User: How can a nanobody grip a patch of loops and strands where charged side chains surround exposed backbone and a proline? The target is the bacterial phosphocarrier protein HPr.

Target sequence: MIRKKFVINAKYGVHLRPAVRIYEAIKDSRSKVEIKKDDNVVDARSTLGIITLNILPGDTIEIIVNGPDEQEVIERLTNLIEYQRLGEEDDN

Starting nanobody: EVQLVESGGGLVQAGGSLRLSCVASGIIVSLNDMAWYRQPPGNERDWVATIRGDSTYYADSVKGRFTVSRDNAKNTLYLQMNSLEPEDTATYYCWDINNDIWGQGTLVTVSS

Reply: It has to satisfy polar groups while finding nonpolar surface to cover. All structures and outcomes here are computational estimates, with nothing measured. Numbering runs sequentially along each chain and follows no antibody scheme.

User: The binder's Asp33, in CDR1, grazes target Arg30. What does D33E do?

Reply: It is predicted to be tolerated, with no clear gain, so the start remains the working design. Glu33 keeps the negative charge and rests against Arg30, apparently gaining little from its longer reach.

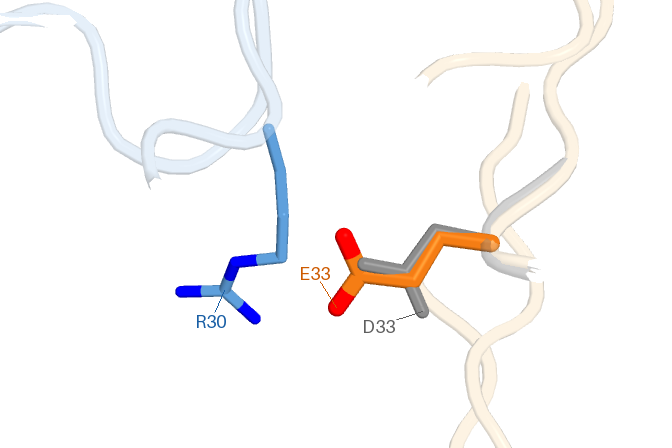
D33E beside target Arg30, with the old side chain gray, the new one orange and target residues blue. Dashes in these pictures mark polar contacts in a single prediction; the description keeps to bonds found in a majority of the models.

User: And D33N, at that same spot near target Arg30?

Reply: Predicted affinity decreases sharply, and the binder has no reliable placement. Since glutamate is tolerated, the negative charge probably matters. Asp33 stays.

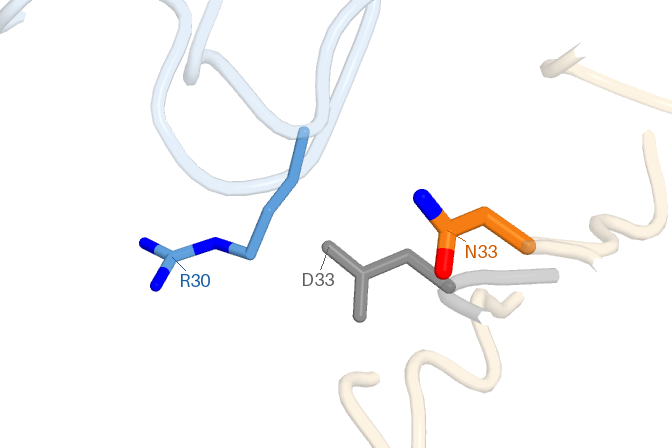
D33N with target Arg30.

User: Ile97, in CDR3, lies against target Arg30. What about I97T?

Reply: This variant is far less likely to bind, by the model, and is dropped. There is no dependable structure to inspect, but smaller, more polar threonine may sacrifice useful nonpolar contact.

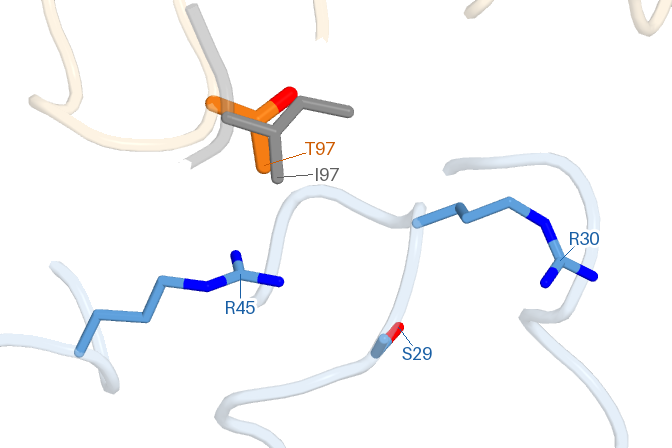
I97T with target Ser29, Arg30 and Arg45.

User: Thr50, in CDR2, just brushes target Arg30 and Pro68. How does T50I fare?

Reply: It is predicted to be very damaging, so Thr50 remains. The complex is too uncertain for its contacts to explain why.

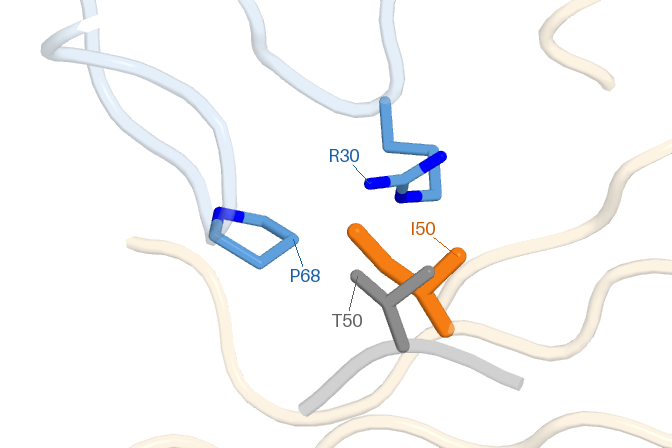
T50I with target Arg30 and Pro68.

User: Suppose T50I comes with Y57F, where CDR2's Tyr57 rests on target Pro68?

Reply: The pair is inferior to the working design by the score and is discarded. The loss is smaller than with T50I alone, so Phe57 may compensate somewhat, but no trustworthy arrangement shows how.

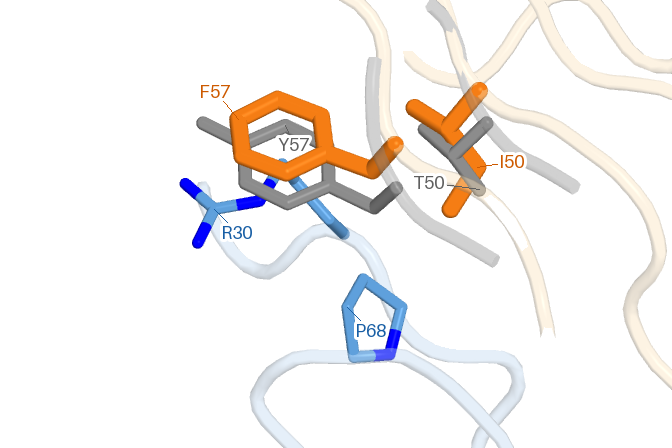
T50I and Y57F with target Arg30 and Pro68.

User: Trp95, in CDR3, contacts target Ser31, Lys32 and Arg45. What follows from W95L?

Reply: Predicted affinity increases greatly, and this becomes the working design. Leu95 keeps only the Lys32 contact, and binder Ile97 and Asp100 lose some packing. However, binder Arg52 gains a hydrogen bond to target Asp28's backbone, while framework Tyr37 and Glu44 settle against target Asn66 and Met1, respectively. Glu44 also escapes the like charge of target Glu34. Removing the bulky ring may let the whole binder seat better.

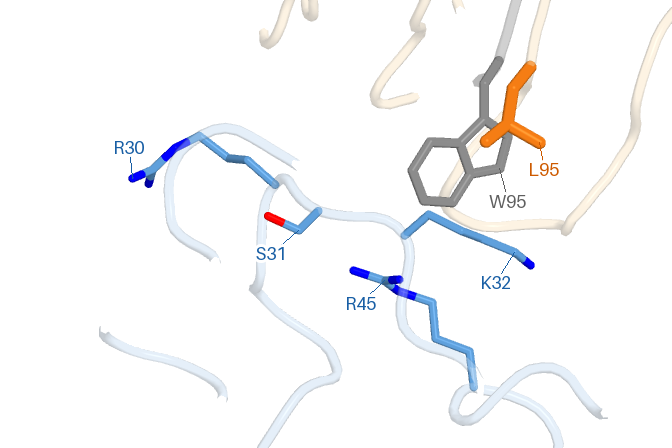
W95L with target Arg30, Ser31, Lys32 and Arg45.

User: CDR2's Arg52 now hydrogen-bonds to the target backbone at Asp28 and Ser29 and leans on Arg30, which binder Thr50 skims. What about T50S with R52K?

Reply: Together they are expected to hurt badly and are not kept. No convincing complex emerges. Lysine may fail to reproduce arginine's several hydrogen bonds, though either edit could be responsible.

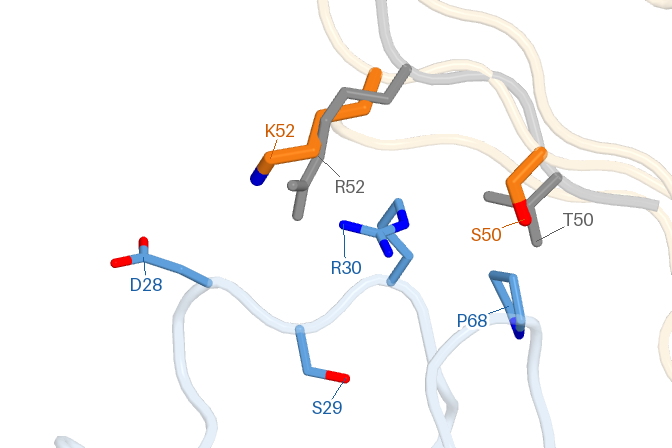
T50S and R52K with target Asp28, Ser29, Arg30 and Pro68.

User: What does T50W make of threonine's faint contact with target Arg30 and Pro68?

Reply: The variant is more likely to bind, by the model, and Trp50 joins the working design. It covers target Arg30, Ser31 and Pro68, although binder Tyr37 and Leu95 lose their hold on target Lys32. Given isoleucine's result, a broad, flat ring seems more useful than hydrophobicity alone, though that edit preceded W95L.

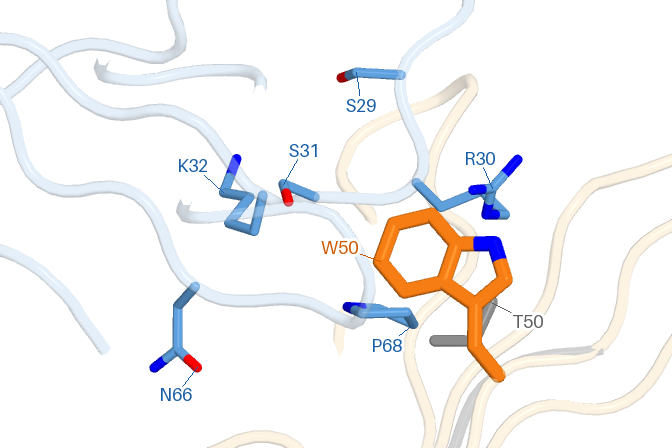
T50W amid target residues including Arg30, Ser31 and Pro68.

User: Asp100, in CDR3, forms a salt bridge with target Lys32 but presses against the like-charged target Asp43. What happens with D100M?

Reply: Predicted affinity decreases, so Asp100 stays. Met100 still touches Asp43, but the salt bridge disappears, as does a hydrogen bond from binder Arg45's backbone to target Asn66. Losing a polar partner for Lys32 probably outweighs both the relieved repulsion and new framework packing on that lysine.

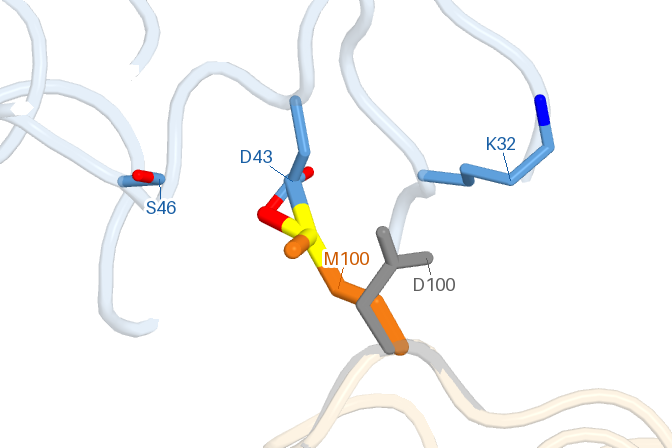
D100M with target Lys32, Asp43 and Ser46.

User: Then consider D100N at that site together with Y57W, where the tyrosine touches target Arg30 and Pro68.

Reply: The pair is predicted to be advantageous, and both enter the working design. Trp57 keeps the same partners, Asn100 hydrogen-bonds to target Lys32 while touching Asp43, and binder Ile97 gains contact with Lys32. A neutral amide plausibly removes repulsion while preserving a polar link, but neither edit can be credited alone.

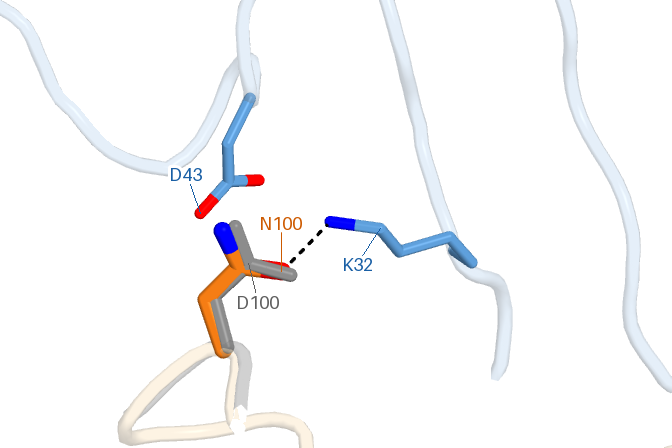
D100N with target Lys32 and Asp43.

User: Binder Trp50 covers target Arg30, Ser31 and Pro68, and binder Arg52 holds the neighbouring target backbone. What about W50E with R52Y?

Reply: That variant is far inferior by the score and is set aside. Its placement is unreliable, but losing both the ring's packing and arginine's hydrogen bonds is a plausible cause.

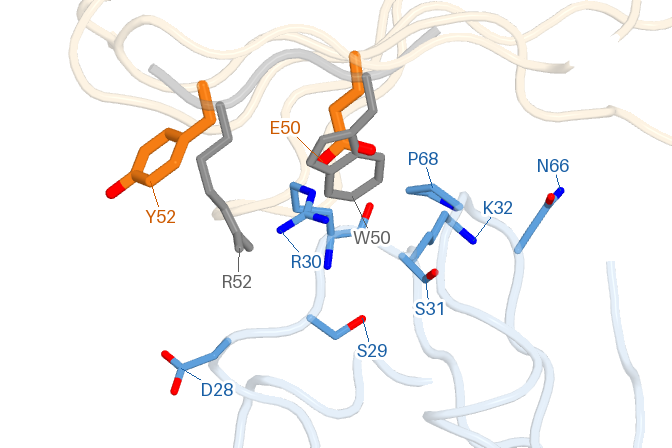
W50E and R52Y with target Asp28 through Lys32, Asn66 and Pro68.

User: Binder Trp57 meets target Arg30 and Pro68, while binder Ile97 meets target Lys32 and Arg45. How do W57Y and I97Y fare together?

Reply: They are expected to hurt, and neither is kept. Tyr57 hydrogen-bonds to target Arg30, and Tyr97 to target Ser29, Ser31 and Arg45. These additions do not explain the decline, though new hydrogen bonds may not repay the cost of displacing water.

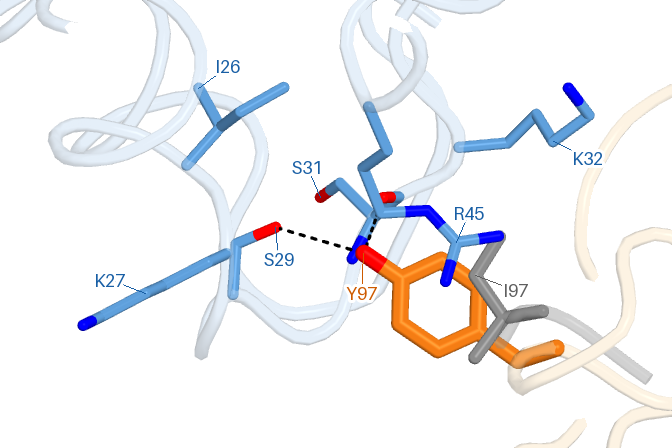
I97Y amid target residues including Ser29, Ser31, Lys32 and Arg45.

User: Binder Arg52 bonds to the backbone of target Asp28 and Ser29, yet sits beside the positive target Arg30. What does R52E do?

Reply: The variant is less likely to bind, by the model, so Arg52 remains. Glu52 forms a salt bridge with Arg30, but the backbone bonds vanish and binder Ile97 leaves target Lys32. Those bonds appear to be worth more than complementary charge.

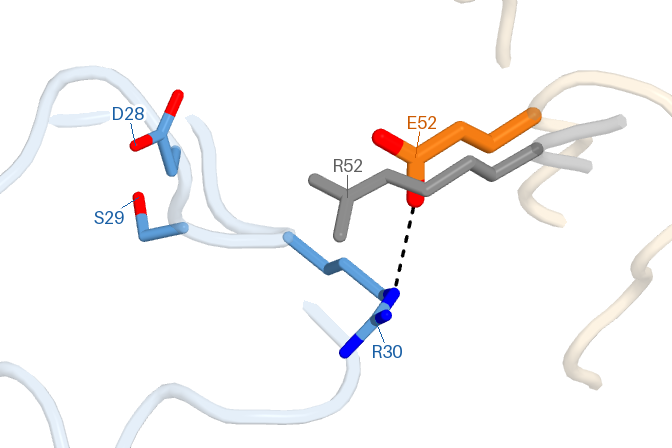
R52E with target Asp28, Ser29 and Arg30.

User: What about W57M with N100M? The tryptophan rests on target Arg30 and Pro68, and the asparagine bonds to target Lys32 beside Asp43.

Reply: Predicted affinity decreases steeply, and the working design stands. Met57 keeps both partners, while Met100 touches target Lys32, Asp43 and Arg45 without the hydrogen bond. Binder Trp50 and Arg52 also lose contacts. Flexible methionines may replace both ring and amide poorly.

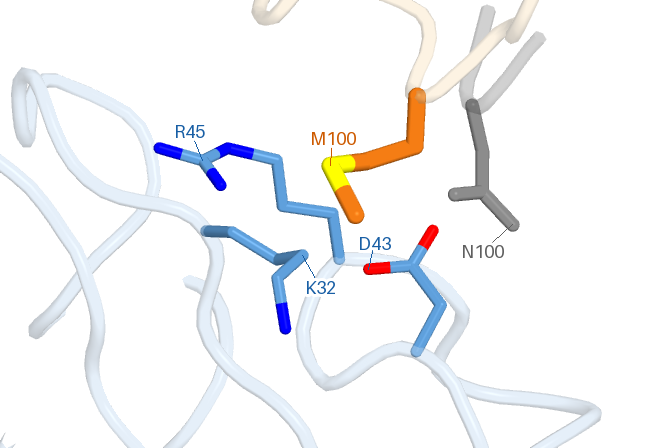
N100M with target Lys32, Asp43 and Arg45.

User: Binder Arg52 grips the target loop from Asp28 to Arg30, whereas binder Leu95 now scarcely reaches target Lys32. What of R52W with L95N?

Reply: The combination is predicted to be severely damaging and is rejected. No credible binding arrangement appears. Lost backbone bonds or an awkwardly placed polar group at binder position 95 could each contribute.

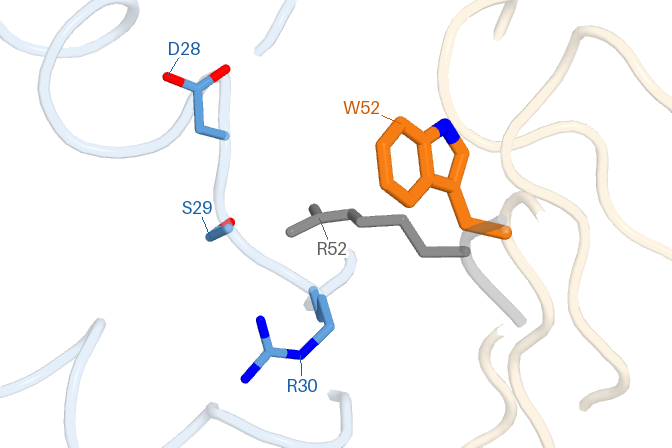
R52W with target Asp28, Ser29 and Arg30.

User: And D33T with W57M? The aspartate now grazes target Ser29, and the tryptophan lies on target Arg30 and Pro68.

Reply: This variant is much less likely to bind, by the model, and is not adopted. Thr33 makes no lasting contact, while Met57 retains both partners. Binder Trp50 gains a hydrogen bond to Arg30's backbone, but Trp50, Arg52 and Ile97 each lose some packing. The missing charge, the missing ring or both may loosen the fit.

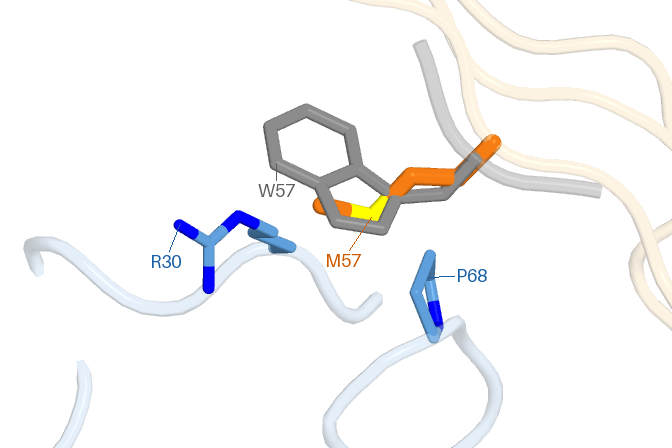
W57M with target Arg30 and Pro68.

User: Which design comes out best overall?

Reply: The one carrying W95L, T50W, Y57W and D100N, which is far superior to the start by the score and has a confidently predicted interface.

Its sequence: EVQLVESGGGLVQAGGSLRLSCVASGIIVSLNDMAWYRQPPGNERDWVAWIRGDSTWYADSVKGRFTVSRDNAKNTLYLQMNSLEPEDTATYYCLDINNNIWGQGTLVTVSS

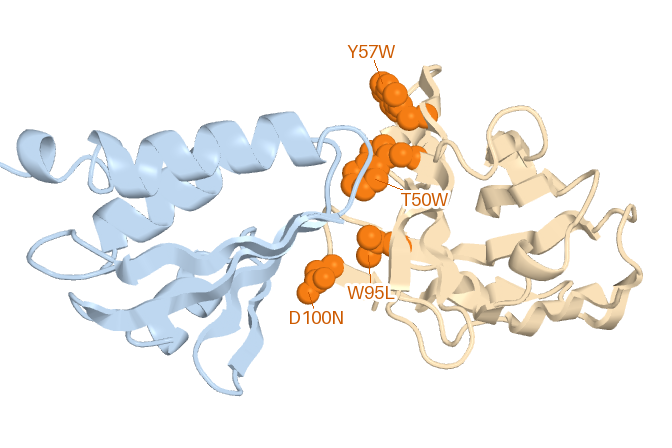
The whole final complex, with the target pale blue, the binder pale orange and side chains that differ from the start as orange spheres.

User: What does this target want from a binder?

Reply: The predictions favor broad aromatic rings at binder positions 50 and 57, over target Arg30 and Pro68, and arginine at 52 to bond with the backbone of target Asp28 and Ser29. In CDR3, they favor leucine over tryptophan at 95, isoleucine at 97 against target Lys32 and Arg45, and a polar partner for Lys32 at 100, such as asparagine.

The framework carries the rest of the modelled interface. Binder Tyr37, Arg45, Asp46 and Trp47 hydrogen-bond with target Asn66, and binder Glu44 pairs with target Arg3.

The predictions argue against removing the binder's negative charge at 33, placing isoleucine at 50, threonine at 97 or methionine at 100, and trading Arg52's backbone bonds for a salt bridge.